# Helical minibinder recognition of a HicB antitoxin

A surface that mixes acidic and nonpolar groups sets a binder a double problem: it must cover the nonpolar parts while leaving nearby charges with water or suitable partners. The target here, a type II toxin-antitoxin system HicB family antitoxin from Acidobacteriota, presents such a mixture across helices, strands and loops.

Target sequence: MKNHVFNIVVEEDEHEDGRPAFRAYCPALESMGAATWGDTREEAIKHIGEVLHIIVDELSEEGKEIPPDALISSTRSSAVSVSV

Starting binder sequence: SPEERRRPRLKKLSGLLINLFHEAKEAIEKGEADEENVERIAEDLEDVIEEAAEVAGEEAAERFQELLDAAEDMEDLAEALLKSIVGIQRLLDQ

Predicted structure:
Amino acid sequence: MKNHVFNIVVEEDEHEDGRPAFRAYCPALESMGAATWGDTREEAIKHIGEVLHIIVDELSEEGKEIPPDALISSTRSSAVSVSV
Amino acid sequence: SPEERRRPRLKKLSGLLINLFHEAKEAIEKGEADEENVERIAEDLEDVIEEAAEVAGEEAAERFQELLDAAEDMEDLAEALLKSIVGIQRLLDQ
Repeated sequence: MKNHVFNIVVEEDEHEDGRPAFRAYCPALESMGAATWGDTREEAIKHIGEVLHIIVDELSEEGKEIPPDALISSTRSSAVSVSV
Repeated sequence: SPEERRRPRLKKLSGLLINLFHEAKEAIEKGEADEENVERIAEDLEDVIEEAAEVAGEEAAERFQELLDAAEDMEDLAEALLKSIVGIQRLLDQ
């Protein structure tokens, strides 16, 4: 089993009705749909982890590697681990 | 423009799907993934798919319907919901 630590950004956003929300995204995989949101920072982080799991599965099924730019070793920004 | 009017509706669809996904996941975690709950969430997803045909287009709605049709239990349904969320997000990023 391999774990990957993804480089993600979490930022303030708004629901359609203007209520506060948080957007989480993985810049390197954004074109593949690696962005989502949550009512709290923790929810947004949980959601992007679930989204990334789907995207990683799609890459694996296509025989493609995760772009190295999507991965991070440990530090500076928010990160989420996805087991494959 | 039509695309600008679609972004708010796409975000609404995404929110509905996220709520259903969490309901499905919660049911699995609590051991409440019986046939009645599967049918309820599947019916709610059907309603979202109908709106998706109007908002996101027929091609997207057909994709979501195929995912729903292939789902046999709550875990399949949760996966269908998550894949539909990813699909909507791809449209939002265009």

The 94-residue binder meets the target through helices 1 and 4. Each mutant of the binder is compared with the baseline, the best design so far. All structures, and all verdicts on whether binding strengthens, weakens or holds, come from computation rather than measurement.

## Lys11Arg and Arg90Lys

Together, Lys11Arg and Arg90Lys are predicted to impair binding. Lys11 only grazes the target, whereas Arg90 hydrogen-bonds to the backbone of target Met32 and forms a salt bridge with target Glu58. Lysine may bridge these less easily, but the mutant cannot be placed reliably, so the cause is uncertain.

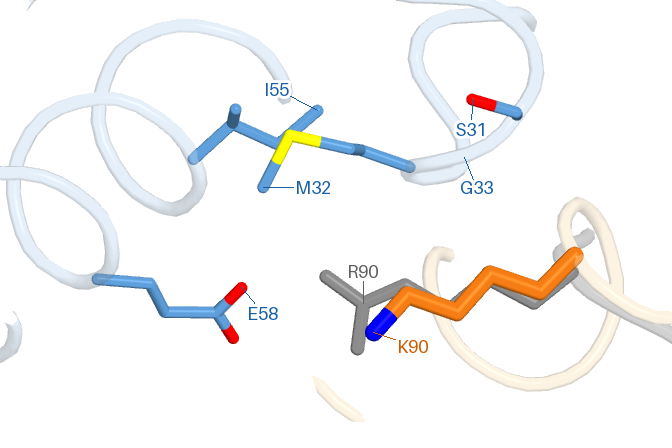
Arg90Lys near target Met32 and Glu58, with the old side chain gray, the new one orange and target residues blue. Only one of the repeated predictions is pictured each time, with dashes for its possible hydrogen bonds; some don't hold up in repeat predictions, and the text doesn't count them.

## His22Tyr and Leu82Ser

The pair His22Tyr and Leu82Ser is predicted to impair binding. In the baseline, His22 rests against target His47, and Leu82 covers target Glu50, Val51 and Ile54. Serine would offer much less nonpolar surface, although no dependable binding geometry emerges to support that explanation.

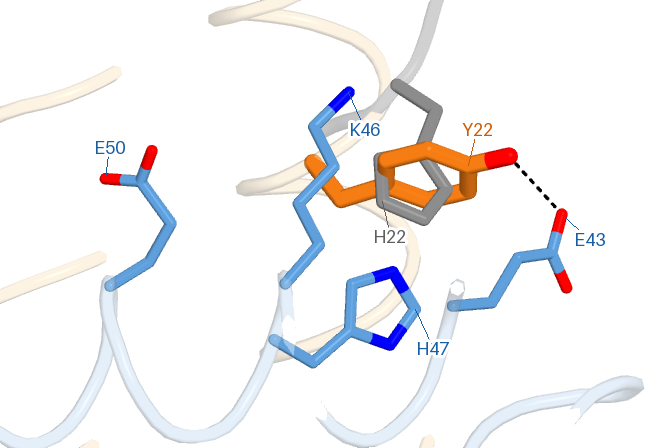
His22Tyr near target Lys46, His47 and Glu50.

## Ser14Phe and Asp93Arg

With Ser14Phe and Asp93Arg, predicted binding is essentially unchanged. Ser14 brushes target Trp37, and Asp93 lies close to the like charge of target Glu30. Reversing that charge seems attractive, but the mutant's placement is too uncertain to interpret. The starting design remains the baseline.

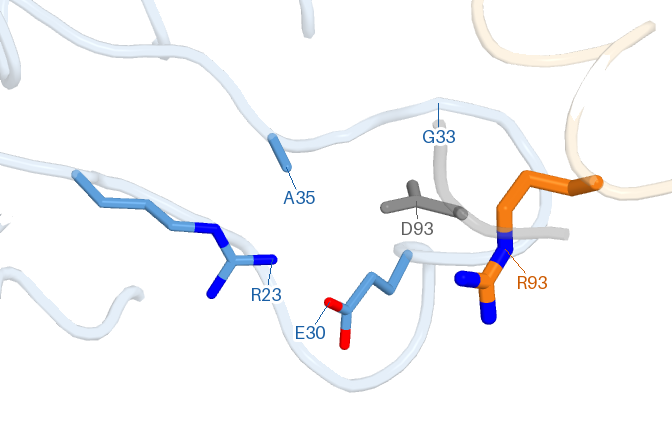
Asp93Arg, laid onto the earlier design's pose, near target Arg23 and Glu30.

## Ile18Leu and Glu79Arg

Introducing Ile18Leu and Glu79Arg is predicted to improve binding. Residue 18 shifts its packing from the target's Trp37 to its His47, while binder Lys11 gains contact with Trp37. Residue 79, on helix 4, only skims target Ile54 in either form, though a positive charge may suit this acidic surface. Both substitutions are carried forward.

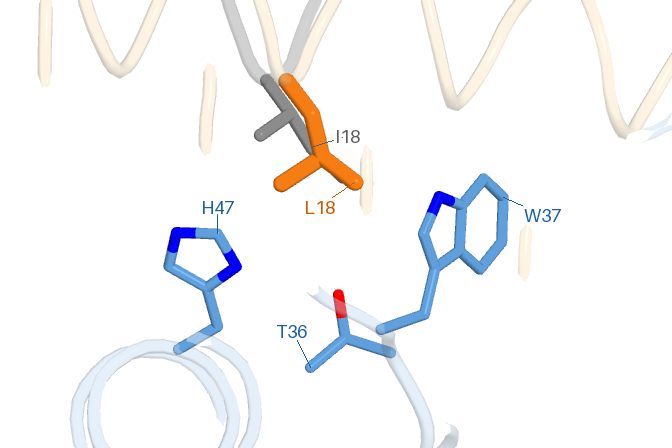
Ile18Leu near target Trp37 and His47.

## His22Glu and Asp93Ala

His22Glu with Asp93Ala is predicted to improve binding greatly. Glu22 preserves a hydrogen bond to target His47 and adds packing against it. Ala93 withdraws a carboxylate from beside target Glu30, plausibly relieving repulsion. Their separate contributions are unknown, and both enter the baseline.

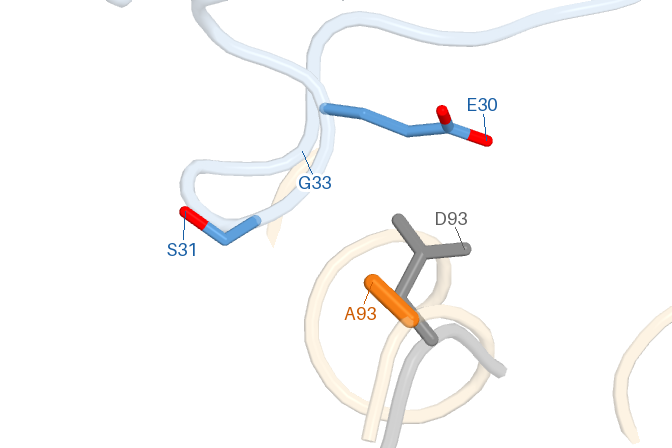
Asp93Ala near target Glu30 and Ser31.

## Gly15Phe and Phe21Tyr

Combining Gly15Phe and Phe21Tyr is predicted to improve binding substantially. Gly15 has no steady contact, but phenylalanine reaches from helix 1 to the target's strand residues His15, Ala21 and Trp37, probably shielding them from water. Tyr21 retains packing on target Glu50 and adds a hydrogen bond, as its hydroxyl allows. This mutant becomes the baseline.

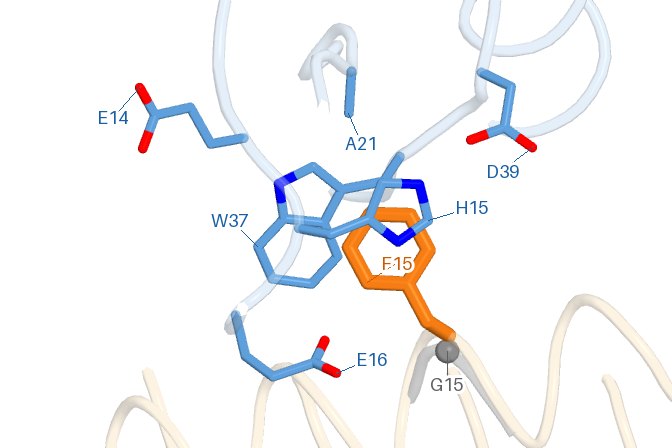
Gly15Phe near target His15, Ala21 and Trp37.

## Val86Ser and Leu92Phe

The Val86Ser, Leu92Phe mutant is predicted to impair binding. Ser86 trades packing on target Val51 and Ile54 for a hydrogen bond to the backbone of target Met32, apparently a poor exchange. Residue 92 touches target Trp37 in either form. Neither substitution is kept.

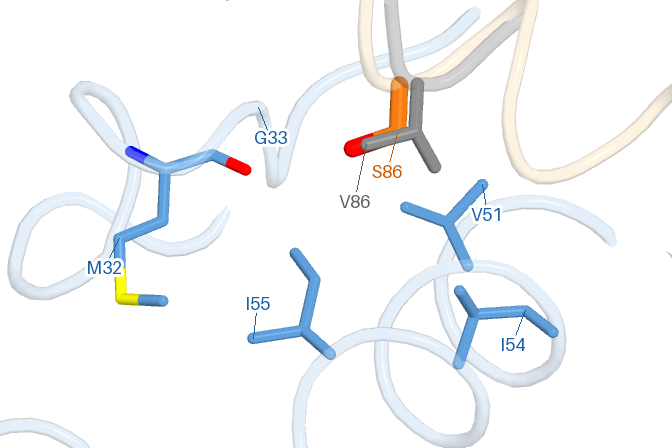
Val86Ser near target Met32, Val51 and Ile54.

## Phe15Gly and Leu18Ile

The reversions Phe15Gly and Leu18Ile are predicted to impair binding severely. Glycine gives up the target's His15, Ala21 and Trp37, while Ile18 keeps Trp37 but loses target His47. Both thin the packing of helix 1, with the missing ring the likelier major cost.

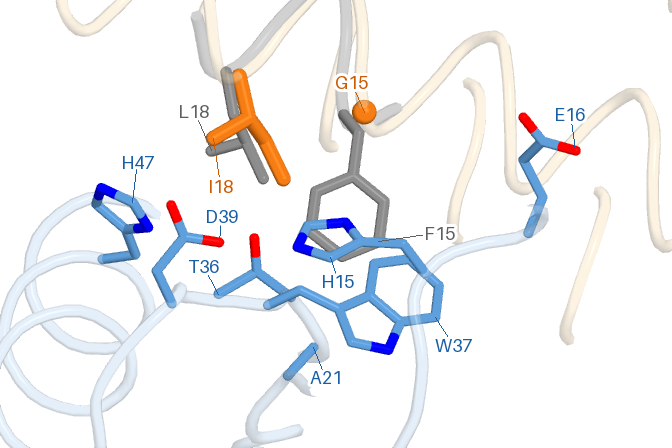
Phe15Gly and Leu18Ile near target His15, Ala21, Trp37 and His47.

## Ser14Val and Glu22Arg

Ser14Val and Glu22Arg leave predicted binding about level. Val14, like serine, lies against target Trp37. Arg22 gives up a salt bridge to target Lys46 and a hydrogen bond to target His47, but pairs with target Asp39 and Glu43. This mixed neighborhood appears to accommodate either charge. The baseline stands.

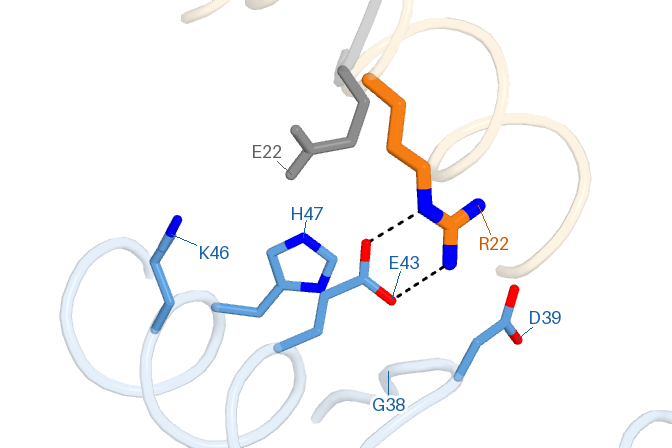
Glu22Arg near target Asp39, Glu43, Lys46 and His47.

## Phe15Gly and Leu82Ile

Pairing Phe15Gly with Leu82Ile is predicted to impair binding sharply. Ile82 holds the target's Glu50 and Ile54 and adds its Val51, so helix 4 stays well packed. The loss probably arises on helix 1, where the ring disappears and Glu22 stops packing on target His47.

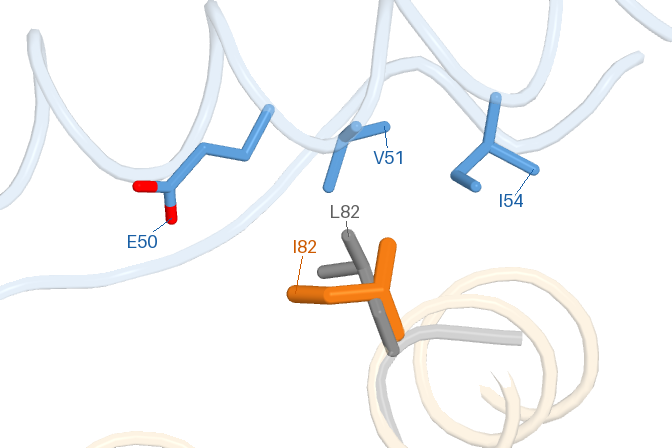
Leu82Ile near target Glu50, Val51 and Ile54.

## Phe15Tyr and Lys83Leu

Phe15Tyr plus Lys83Leu is predicted to impair binding. Tyr15 retains the target's His15 and Trp37 but loses its Ala21, perhaps because the hydroxyl fits poorly there. Leu83 still meets target Ile54, although binder Val86 no longer does. Either substitution could be responsible, and both are discarded.

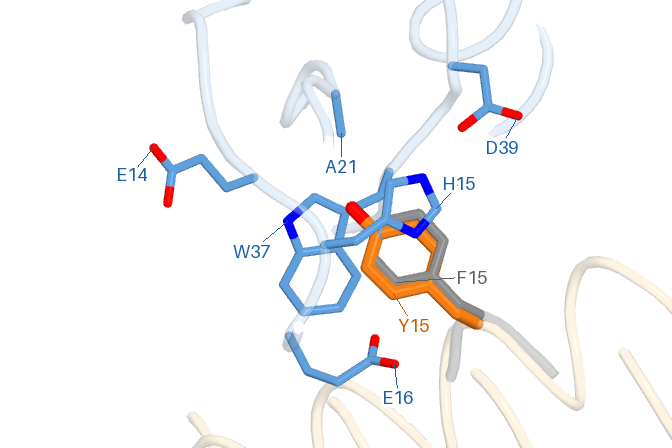
Phe15Tyr near target His15, Ala21 and Trp37.

## Ser14Phe and Phe15Met

Making Ser14Phe and Phe15Met together is predicted to impair binding markedly. Phe14 reaches target Thr36 and Trp37, but Met15 keeps only Trp37, and binder Lys11, Lys12 and Gln89 also lose contacts. A flexible chain with a ring next door seems unable to replace the ring at position 15.

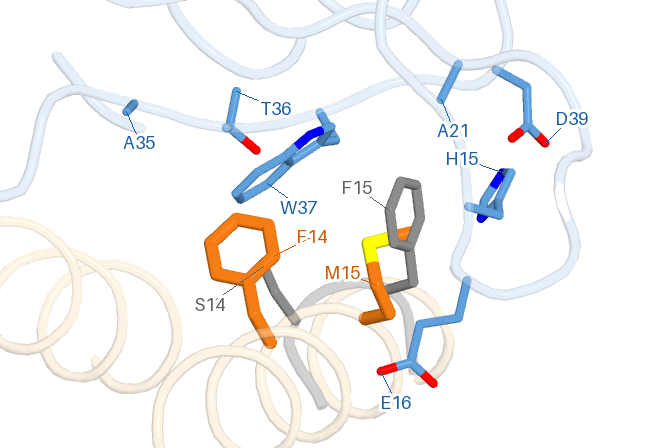
Phe15Met and Ser14Phe near target His15, Ala21, Thr36 and Trp37.

## Pro8Val and Glu22Asp

Pro8Val and Glu22Asp make little difference to predicted binding. Residue 8 remains at the fringe, near target Glu16. The shorter Asp22 keeps the hydrogen bond to target His47 but loses the salt bridge to target Lys46, suggesting that this bridge is dispensable. The baseline is retained.

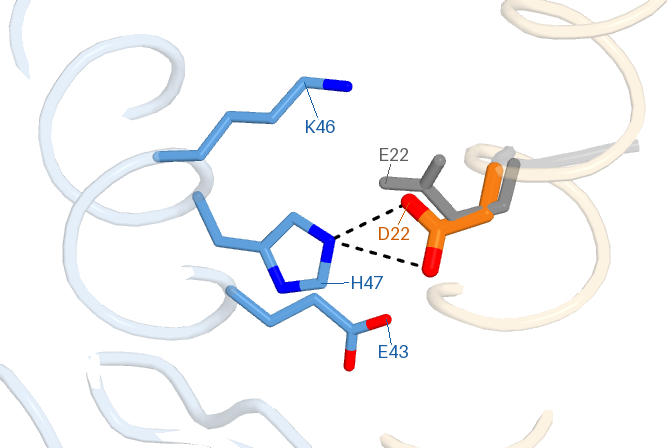
Glu22Asp near target Glu43, Lys46 and His47.

## Phe15Gly and Leu82Lys

Phe15Gly alongside Leu82Lys is predicted to impair binding heavily. Position 15 loses its packing, and neighboring Lys11 and Ser14 shed contacts too. Lys82 keeps target Ile54 but leaves target Glu50, forming no salt bridge despite their opposite charges. Its own cost cannot be separated from that of the lost ring.

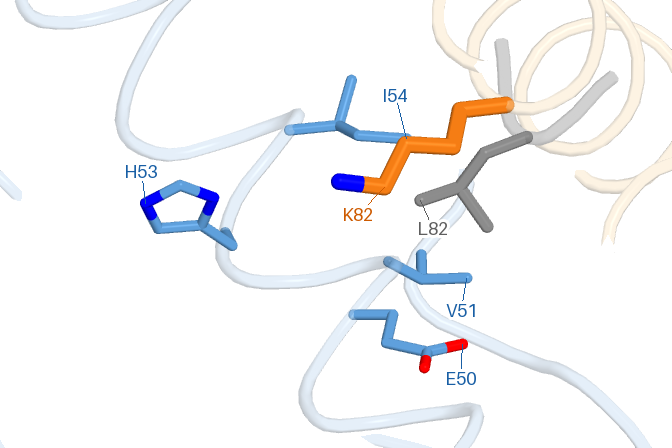
Leu82Lys near target Glu50, Val51 and Ile54.

## Lys11Val and Leu18Val

The substitutions Lys11Val and Leu18Val are predicted to impair binding strongly. Lys11 forms a salt bridge with target Asp13, hydrogen-bonds to the backbone of target Glu14 and lies against target His15 and Trp37; valine preserves only the Trp37 contact. Val18 scarcely reaches target Trp37 or His47. Both positions probably need more length than valine supplies.

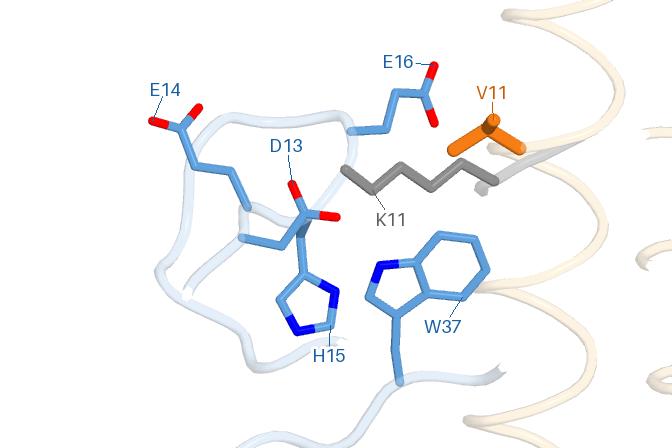
Lys11Val near target Asp13, Glu14, His15 and Trp37.

## Phe15Gly and Glu22His

Restoring two starting residues, Phe15Gly and Glu22His, is predicted to impair binding greatly. His22 maintains both contacts with target His47, though not the bridge to target Lys46. Gly15 makes no lasting contact, and binder Leu18 slips off target Trp37. The missing ring is again the likelier cause.

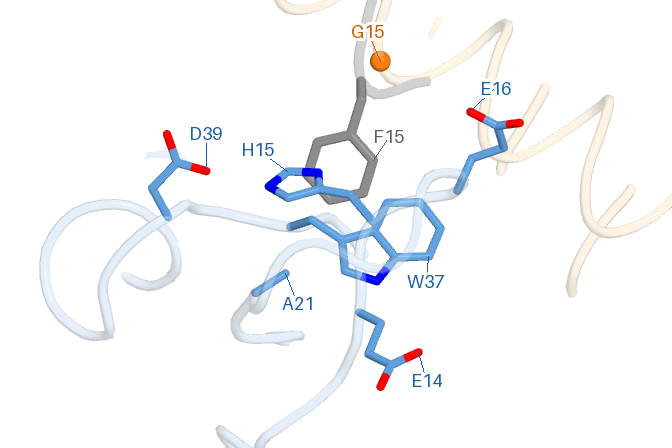
Phe15Gly near target His15, Ala21 and Trp37.

## Leu18Ile and Arg90Gln

Leu18Ile with Arg90Gln is predicted to preserve binding. Ile18 keeps target Trp37 while losing target His47. Gln90 forfeits the salt bridge to target Glu58 but retains packing and the backbone hydrogen bond at target Met32, so charge appears optional here. The tolerance of Ile18 also points to Phe15Gly as the main cost when those two are combined. The baseline is unchanged.

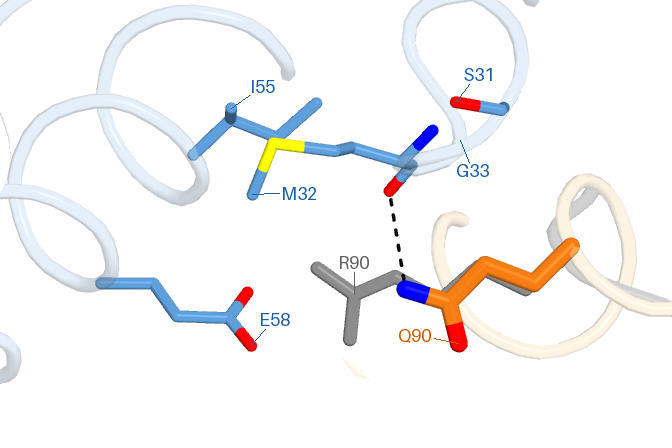
Arg90Gln near target Met32 and Glu58.

## The resulting design

The best design carries Gly15Phe, Ile18Leu, Phe21Tyr, His22Glu, Glu79Arg and Asp93Ala. Its interface is modelled with confidence, and it is predicted to bind far better than the starting design.

Final binder sequence: SPEERRRPRLKKLSFLLLNLYEEAKEAIEKGEADEENVERIAEDLEDVIEEAAEVAGEEAAERFQELLDAAEDMEDLARALLKSIVGIQRLLAQ

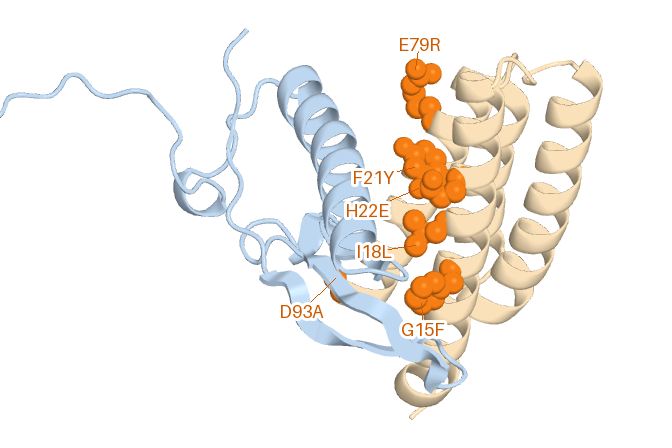
The final complex, with the target pale blue, the binder pale orange and side chains that differ from the start as orange spheres.

## What this target wants from a binder

The predictions most consistently favor phenylalanine at binder position 15, against the target's His15, Ala21 and Trp37. Every mutant that replaces it fares worse, although each carries a second substitution. Elsewhere on helix 1, they favor a long, positive side chain at 11 for target Asp13, leucine or isoleucine at 18, and tyrosine at 21 for target Glu50. Position 22 accepts glutamate, aspartate or arginine.

On helix 4, they favor nonpolar residues at 82 and 86 over target Val51 and Ile54, and arginine or glutamine at 90 to hydrogen-bond to the backbone of target Met32. Arg79 and Ala93 each accompany a predicted gain, suggesting that acids are best avoided at those positions. The predictions also argue against glycine, methionine or tyrosine at 15, paired valines at 11 and 18, and serine in place of the nonpolar contacts of helix 4.